# Mutating a minibinder against a Mycobacteriales nucleotidyltransferase family protein

The target was a nucleotidyltransferase family protein from Mycobacteriales, possibly a single domain of it.

Target sequence: SVRAGLAEADRMRADYAVLHVIDTPDVGPAVVARVLGRAVSSGSGLARAYFGDRPGHPVVIARRHWPALLKRLSGDRGAGDYLRDRPDVENVECGDLAGGQDIDEP

Starting binder: MMLLRVPLFFIDGDSENIDRLVNYVREIAEEVFKVLKENGLNVLGLIFYVDMKDEELREEFRRRVEEILPKILREFNNQ

Modelled complex:
Amino acid sequence: SVRAGLAEADRMRADYAVLHVIDTPDVGPAVVARVLGRAVSSGSGLARAYFGDRPGHPVVIARRHWPALLKRLSGDRGAGDYLRDRPDVENVECGDLAGGQDIDEP
Amino acid sequence: MMLLRVPLFFIDGDSENIDRLVNYVREIAEEVFKVLKENGLNVLGLIFYVDMKDEELREEFRRRVEEILPKILREFNNQ
Repeated sequence: SVRAGLAEADRMRADYAVLHVIDTPDVGPAVVARVLGRAVSSGSGLARAYFGDRPGHPVVIARRHWPALLKRLSGDRGAGDYLRDRPDVENVECGDLAGGQDIDEP
Repeated sequence: MMLLRVPLFFIDGDSENIDRLVNYVREIAEEVFKVLKENGLNVLGLIFYVDMKDEELREEFRRRVEEILPKILREFNNQ
């Protein structure tokens, strides 16, 4: 779970957590790299991938946000809800990097 | 010089093809390390989480990822 992952990240003294859905071949490594880079360079330390109008994964969250995020997860809400309520999240356009299925042909 | 550790973990996965998943993780780790290097940052370790039904497969996946990430990190730090 996200809670378990953040506990491990904290134990390892990680500064950022990257939350991503595994086995999503249409969202390749370049998307992850772009979103992470934006989070690292931002003042908020928060970034998420967008594919046009649709928010998606990965989501990158700096360590300072994890306590508040964990409270929101306990409240029956996910990481997306936490980010949706904040005006300082980097919304990273990744449509040009989306998997071949969505980009290949009209 | 600051040291950053970026755990990569995955929230949801229902796959039995561990080889494909491990390769996907490796590719992501390589790109993540590249981004961190370009920003003058270092990574000490990455953490991947996968929510698999089969506990034995989940543990095997974790074990294999833990074997490859230190090698990638070591190669990255030697560059």

All complexes here were modelled, so the structures and binding outcomes are predictions rather than measurements.

## The binder's first strand and first helix

The first mutant put isoleucine in place of the binder's Leu8, leucine in place of Phe10 and glutamate in place of Arg20. Predicted affinity was about the same, so the starting design remained the incumbent, the best so far. Ile8 moved from target Val18 to Ala9 and Ala17, and Leu10 from target Ile22 to Val2. The salt bridge to target Asp23 vanished, apparently at no net cost.

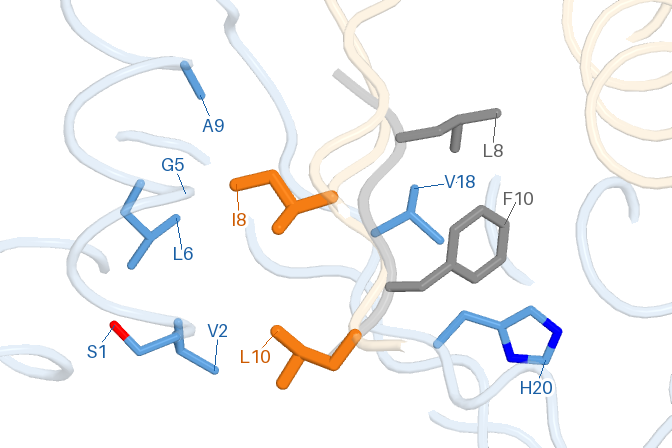
Isoleucine in place of Leu8 and leucine in place of Phe10 near target Val2, Ala9 and Val18, with old side chains gray, new ones orange and target residues blue. Dashes in these pictures mark polar contacts in a single prediction; some don't hold up in repeat predictions, and the text doesn't count them.

With glutamate in place of both Ile28 and Leu36, the binder was far less likely to bind, by the model. Ile28 had rested against target Pro29 and Val32, while Leu36 only grazed the target. The mutant could not be placed reliably, so its contacts are unknown, but burying a carboxylate on that nonpolar patch would plausibly be costly.

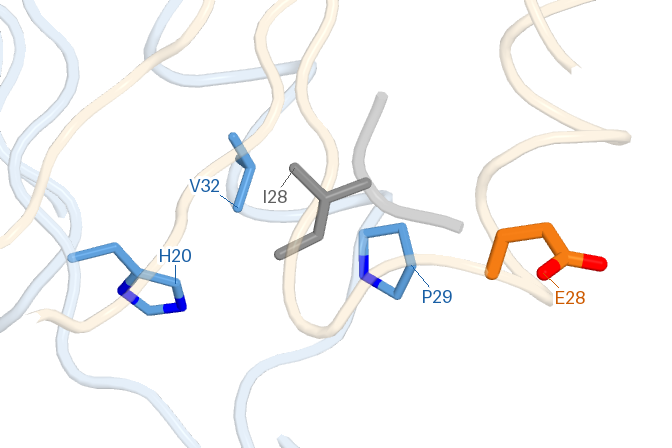
Glutamate in place of Ile28 near target His20, Pro29 and Val32, with the mutant laid onto the earlier pose.

Arginine in place of Met2, with tyrosine in place of Pro7, was expected to enhance affinity, and this mutant became the incumbent. Position 2 made no lasting contact either way. Tyr7 lay against target Gly5, Glu8 and Ala9, kept the backbone hydrogen bonding to target Val18 and added pairing with Tyr16. Proline lacks an amide hydrogen, so replacing it probably let the strands pair more fully, though neither mutation was tested alone.

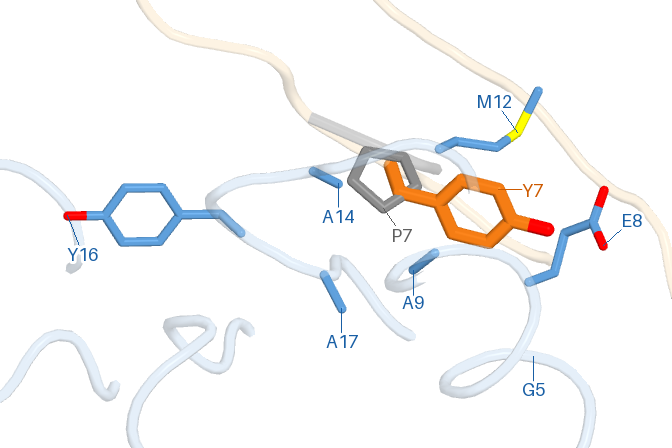
Tyrosine in place of Pro7 beside target Gly5, Glu8, Ala9 and Tyr16.

## Positions 24 and 36 on the helix

Predicted affinity was lower with valine in place of Tyr24 and arginine in place of Leu36. Tyr24 had hydrogen-bonded to target His20 and the Val27 backbone while lying against Gly28 and Pro29. Valine, short and without a hydroxyl, kept none of this, and Arg36 found no partner.

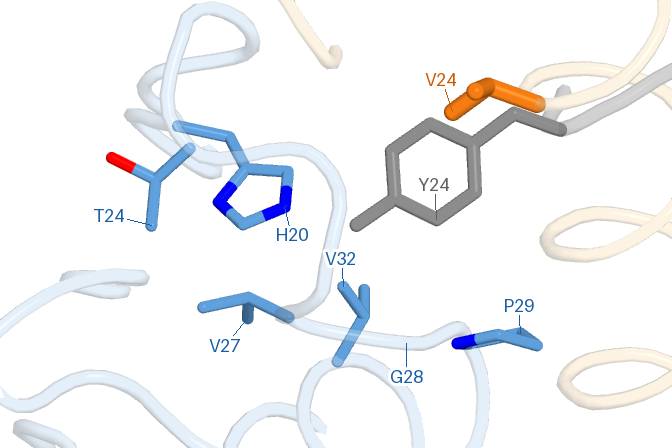
Valine in place of Tyr24 near target His20, Val27, Gly28 and Pro29.

The modelled interface also deteriorated with leucine in place of Tyr24, asparagine in place of Val35 and valine in place of Leu36. Asn35 still met target Ala33, but neither Leu24 nor Val36 held onto the target. A larger aliphatic group evidently could not reproduce tyrosine's contacts, although the other mutations may share the blame.

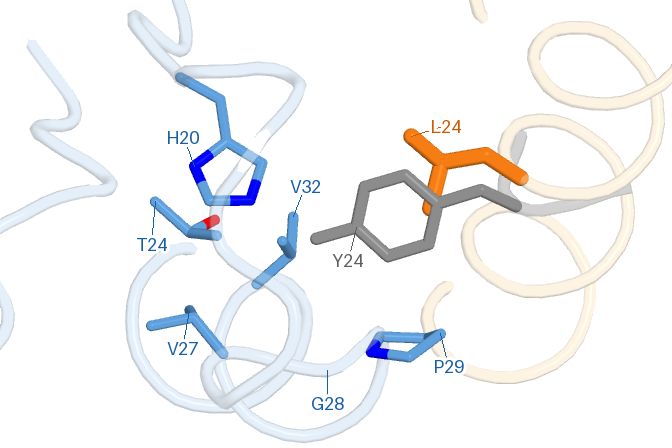
Leucine in place of Tyr24 near target His20, Val27 and Pro29.

## The paired strand and the helix beside it

Phenylalanine in place of Ile11 and glutamine in place of Asn39 were predicted to be advantageous, and both were carried forward. Phe11 retained isoleucine's contacts with target Leu19 and His57, spread onto His20 and Val21, and extended the backbone pairing to Ile22. Gln39 reached target Gly37, whereas asparagine had only brushed Ser41. Better coverage at either edge of the interface could account for the gain.

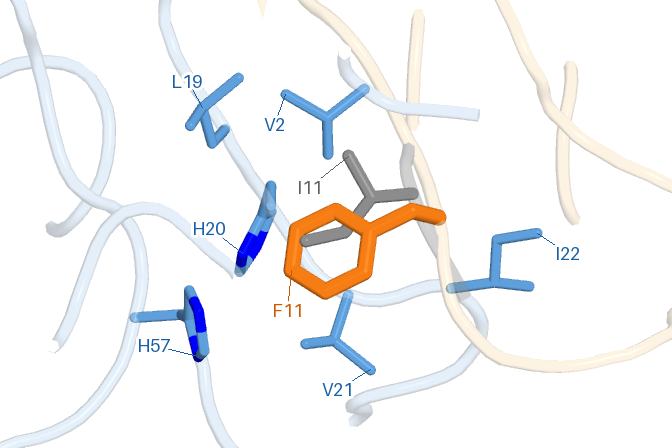
Phenylalanine in place of Ile11 among target Leu19, His20, Val21, Ile22 and His57.

Tyrosine in place of Arg5, with glutamine in place of Phe9, left predicted affinity about level, and the incumbent stayed. The pose shifted: Tyr5 took up the site at target Gly5, Glu8 and Ala9 that Tyr7 had occupied, and Gln9 paired with the His20 and Ile22 backbone. The strand seemed to have slid by two residues, again offering tyrosine to the same surface.

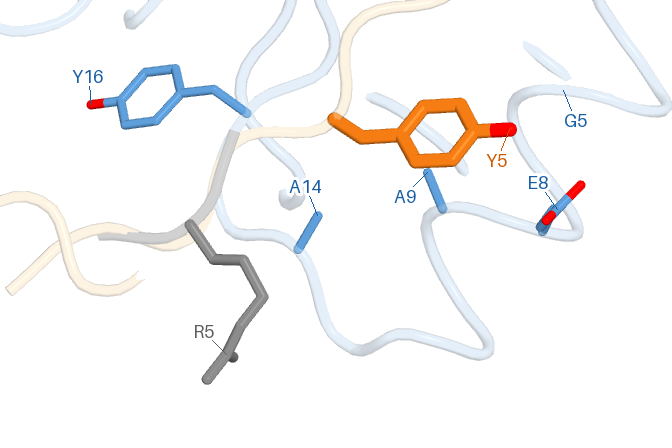
Tyrosine in place of Arg5 near target Gly5, Glu8 and Ala9, with the old binder laid onto the new pose.

Leucine in place of Phe9 and valine in place of Glu31 were expected to reduce affinity sharply. Leu9 kept the backbone pairing and most of phenylalanine's neighbours, losing target Ser1. Val31 lost target Ala30, and the binder's Tyr24 and Glu27 came away from target Pro29. The helix may have sat less well, but these modest changes do not fully explain so large a drop.

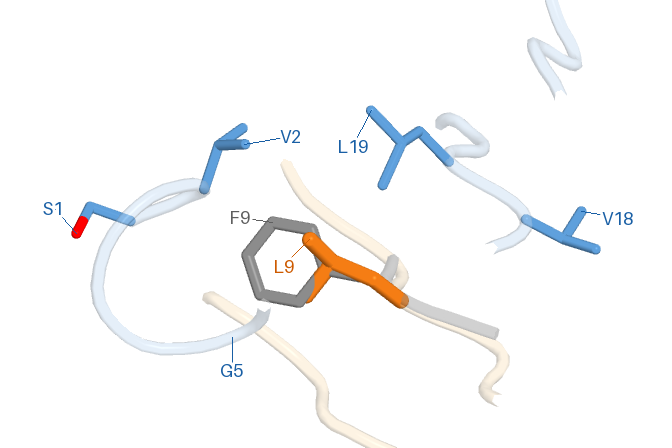
Leucine in place of Phe9 near target Ser1, Val2, Gly5 and Leu19.

Asparagine in place of Asp12, leucine in place of Glu27 and phenylalanine in place of Glu31 were predicted to be tolerated, without displacing the incumbent. Asn12 settled against target Ile22, while Leu27 and Phe31 covered the same target Pro29 and Ala30 as the glutamates had. Those contacts apparently did not require a negative charge.

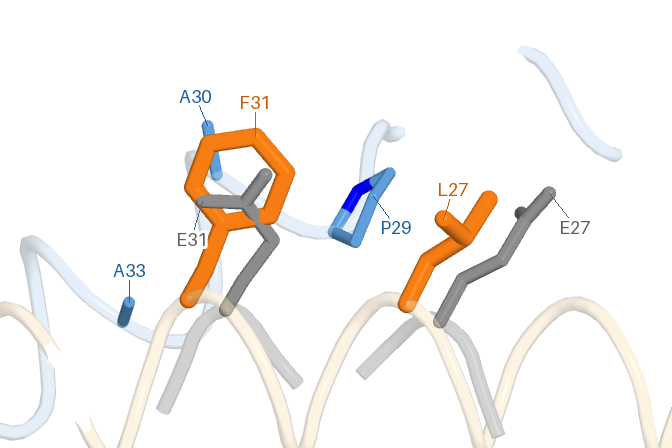
Leucine in place of Glu27 and phenylalanine in place of Glu31 near target Pro29, Ala30 and Ala33.

Predicted affinity was higher with valine in place of Leu4 and isoleucine in place of Leu8, giving a new incumbent. Val4 stayed on target Asp15 and Tyr16 but lost Val40, and Ile8 met target Val18 just as leucine had. The contacts offer no explanation. Both new residues are beta-branched and may have steadied the strand, although Ile8 had brought no net gain in the first mutant.

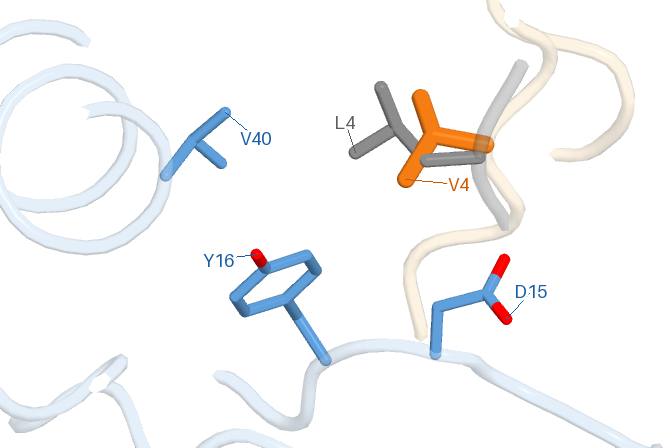
Valine in place of Leu4 near target Asp15, Tyr16 and Val40.

## The surface around target His20 and Ile22

Arginine in place of Tyr24, with lysine in place of Val50, was predicted to be damaging. Arg24 touched target Ile22 but made neither of tyrosine's hydrogen bonds, so length and polarity alone seemed insufficient. Lys50 had only a marginal hold on Ile22, which valine had covered, and the binder's Phe11 lost its backbone bond to that residue.

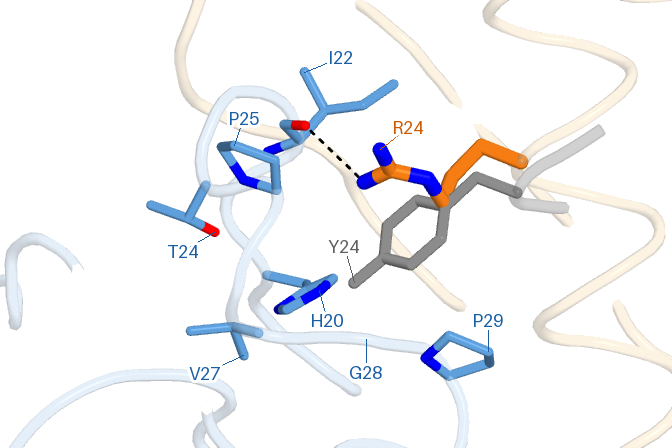
Arginine in place of Tyr24 near target His20, Ile22, Val27 and Pro29.

The model saw little difference with leucine in place of Phe10 and lysine in place of Gly13, and neither was kept. Leu10 met target His20 and Ile22 as the ring had, and Lys13 formed a salt bridge with target Asp23. The binder's Phe11 and Val50 lost contacts, perhaps offsetting any benefit.

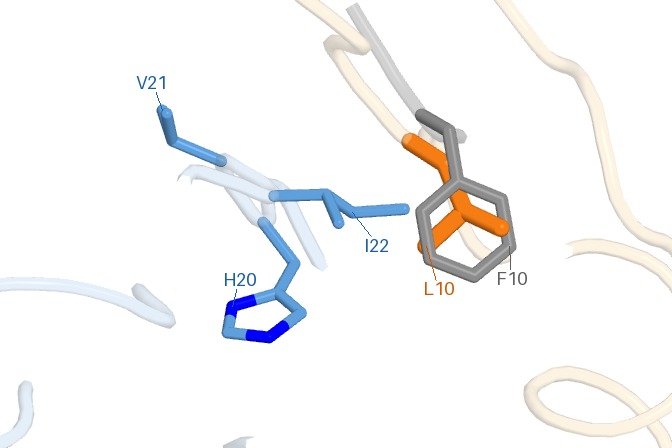
Leucine in place of Phe10 beside target His20, Val21 and Ile22.

## The strand and helix around target Leu36 and Pro29

Leucine in place of both Tyr7 and Tyr24, together with lysine in place of Val32, made binding much less likely, by the model. Leu7 preserved the backbone pairing but lost target Gly5, and Leu24 again failed to engage. Val32 had fitted against target Ala33 and Leu36, a nonpolar spot that lysine only skimmed. The three losses probably added up.

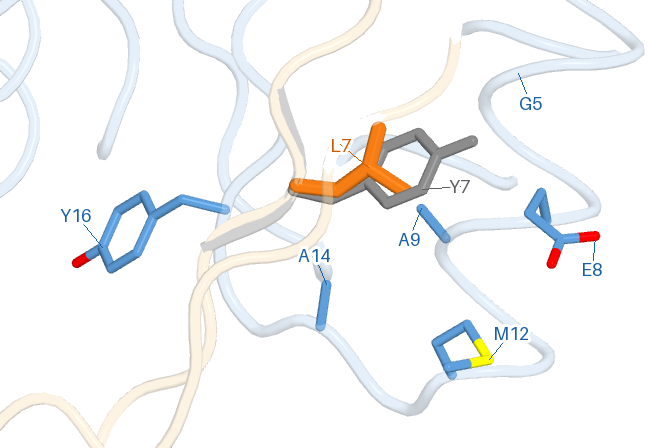
Leucine in place of Tyr7 near target Gly5, Glu8, Ala9 and Tyr16.

Isoleucine in place of Glu27, glutamate in place of Leu36 and tyrosine in place of Met52 lowered predicted affinity. Ile27 stayed on target Pro29 and Tyr52 gained target Ile22. Glu36, however, gave up leucine's contacts with target Leu36 and Val40, and the binder's Gln39 left target Gly37. Loosening at that end of the helix seemed the likeliest cause.

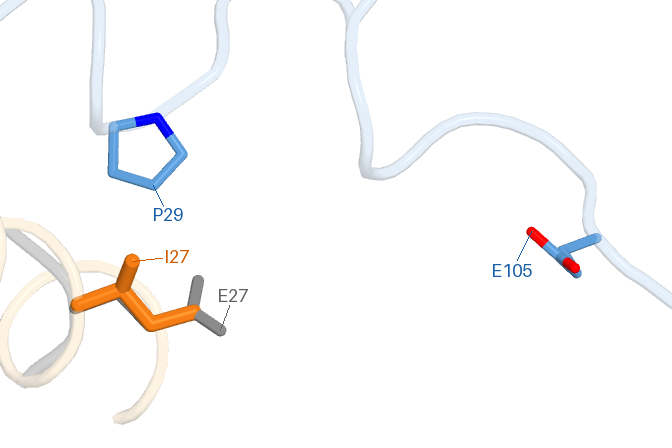
Isoleucine in place of Glu27, with target Pro29 and Glu105.

The modelled interface deteriorated badly with alanine in place of Val6, asparagine in place of Gln39 and lysine in place of Asp51. Alanine scarcely reached target Leu36, which valine had covered, and may have left a gap. Asn39 traded a hydrogen bond to the target's Gly37 backbone for one to Ser41, and Lys51 lost aspartate's bond to the target's Ser1 backbone.

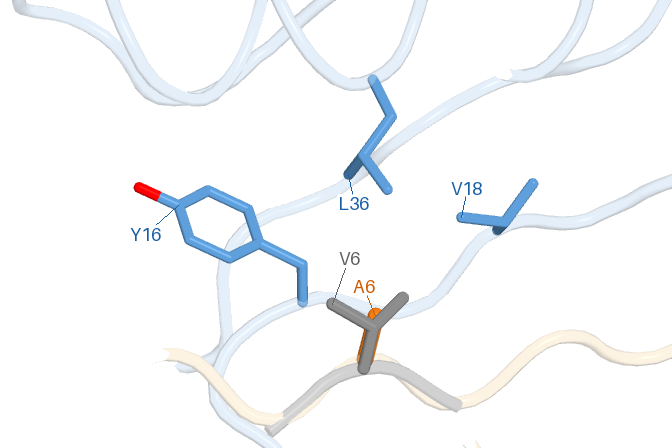
Alanine in place of Val6 near target Tyr16, Val18 and Leu36.

## The strand's ends and the adjoining loop

Leucine in place of Phe10, valine in place of Leu41 and arginine in place of Glu59 raised predicted affinity, and the mutant took over as incumbent. Leu10 and Val41 kept their predecessors' partners, and Arg59 stayed off the target. Elsewhere, the binder's Arg2 gained hydrogen bonds to target Tyr16 and the Val40 backbone, while Val4 lost its contacts. The benefit may have been indirect, especially as Leu10 had appeared in two neutral mutants.

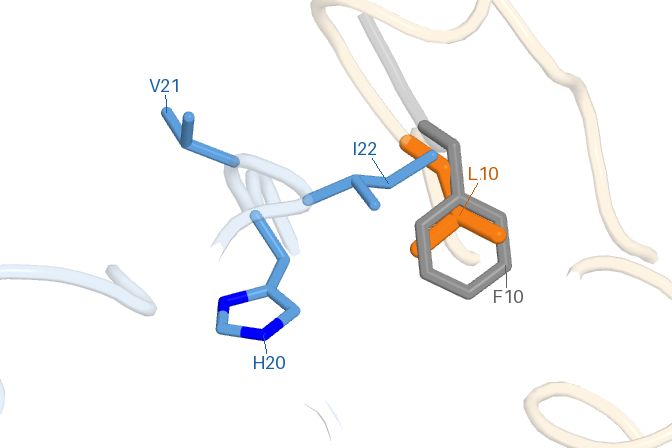
Leucine in place of Phe10 against target His20 and Ile22, with Val21 nearby.

With glutamine in place of Phe9 and lysine in place of Gly13, expected affinity hardly moved, and the incumbent stood. Gln9 lost target Val2 and Gly5 but kept Leu19 and the strand pairing, and hydrogen-bonded to the target's Ser1 backbone. Lys13 found no lasting partner. An aromatic ring therefore seemed dispensable at position 9.

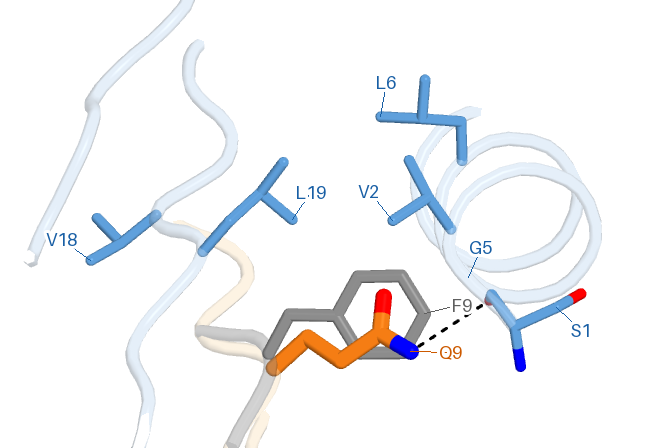
Glutamine in place of Phe9 near target Ser1, Val2, Gly5 and Leu19.

Glutamate in place of Asp12, serine in place of Leu21 and isoleucine in place of Leu36 were predicted to be severely damaging. Position 12 remained peripheral, Ser21 largely lost leucine's contact with target Ile22, and Ile36 switched from target Val40 to Leu36. Weaker nonpolar packing at position 21 may have contributed, but the contacts hardly explain the size of the loss.

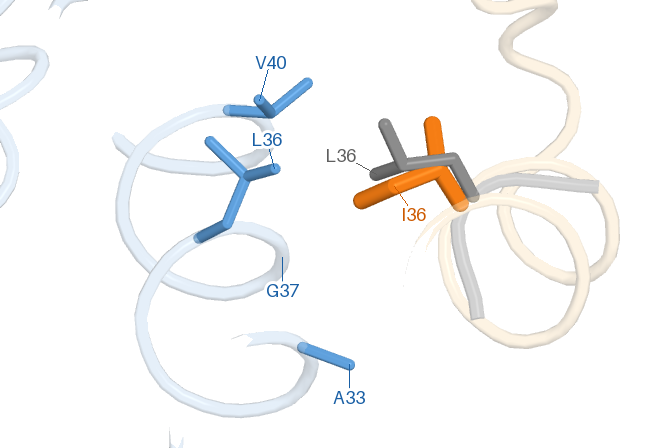
Isoleucine in place of Leu36 near target Ala33, Leu36, Gly37 and Val40.

Proline in place of Asp12 and lysine in place of Gly13 were expected to have little effect on affinity, leaving the incumbent unchanged. Pro12 remained at the fringe, while Lys13 bonded backbone to backbone with target Ile22 and leaned on Asp23. As before, extra contact from this loop brought no clear benefit.

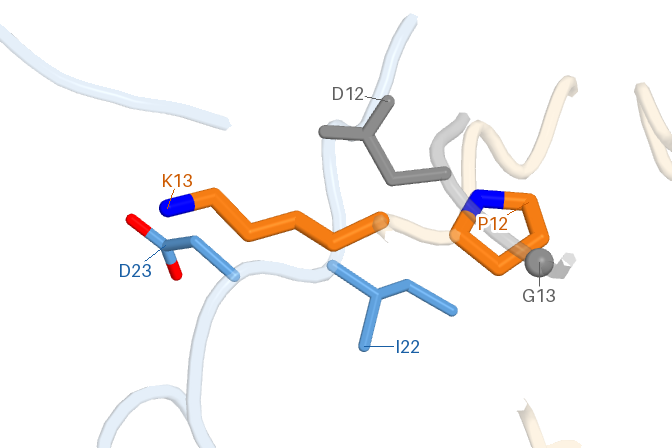
Proline in place of Asp12 and lysine in place of Gly13 near target Ile22 and Asp23, with the old binder laid onto the new pose.

## What this target wants from a binder

The best design was the incumbent formed by adding Leu10, Val41 and Arg59, which also carried Arg2, Val4, Tyr7, Ile8, Phe11 and Gln39. Its predicted affinity was far higher than the starting binder's, and its interface was modelled with confidence.

Final binder: MRLVRVYIFLFDGDSENIDRLVNYVREIAEEVFKVLKEQGVNVLGLIFYVDMKDEELRREFRRRVEEILPKILREFNNQ

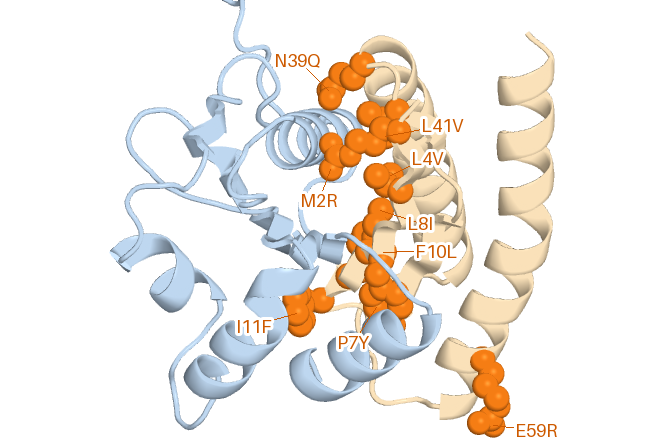
The whole final complex, with the target pale blue, the binder pale orange and side chains that differ from the start as orange spheres.

The predictions favor a binder strand whose backbone pairs along the target from Asp15 to Ile22. On that strand they favor tyrosine rather than proline at position 7, phenylalanine at 11 over target Leu19 and Val21, and nonpolar residues at 6, 8 and 10. Position 9 accepted phenylalanine or glutamine.

On the helix, the clearest preference is for Tyr24, whose ring and hydroxyl engaged target His20 and its surroundings. Nonpolar Leu21, Ile28, Val32 and Leu36 covered the target's Ile22 and its helix from Pro29 to Val40, with Gln39 bonding at the edge. Every mutant that replaced Tyr24 or Leu36 fared worse, though always with other mutations present.

The predictions argue against charges at binder positions 28, 32 and 36, and against shrinking Val6 or Leu21. Positions 12, 13, 27 and 31 each accepted some substitutions, but a salt bridge to target Asp23 offered no evident advantage.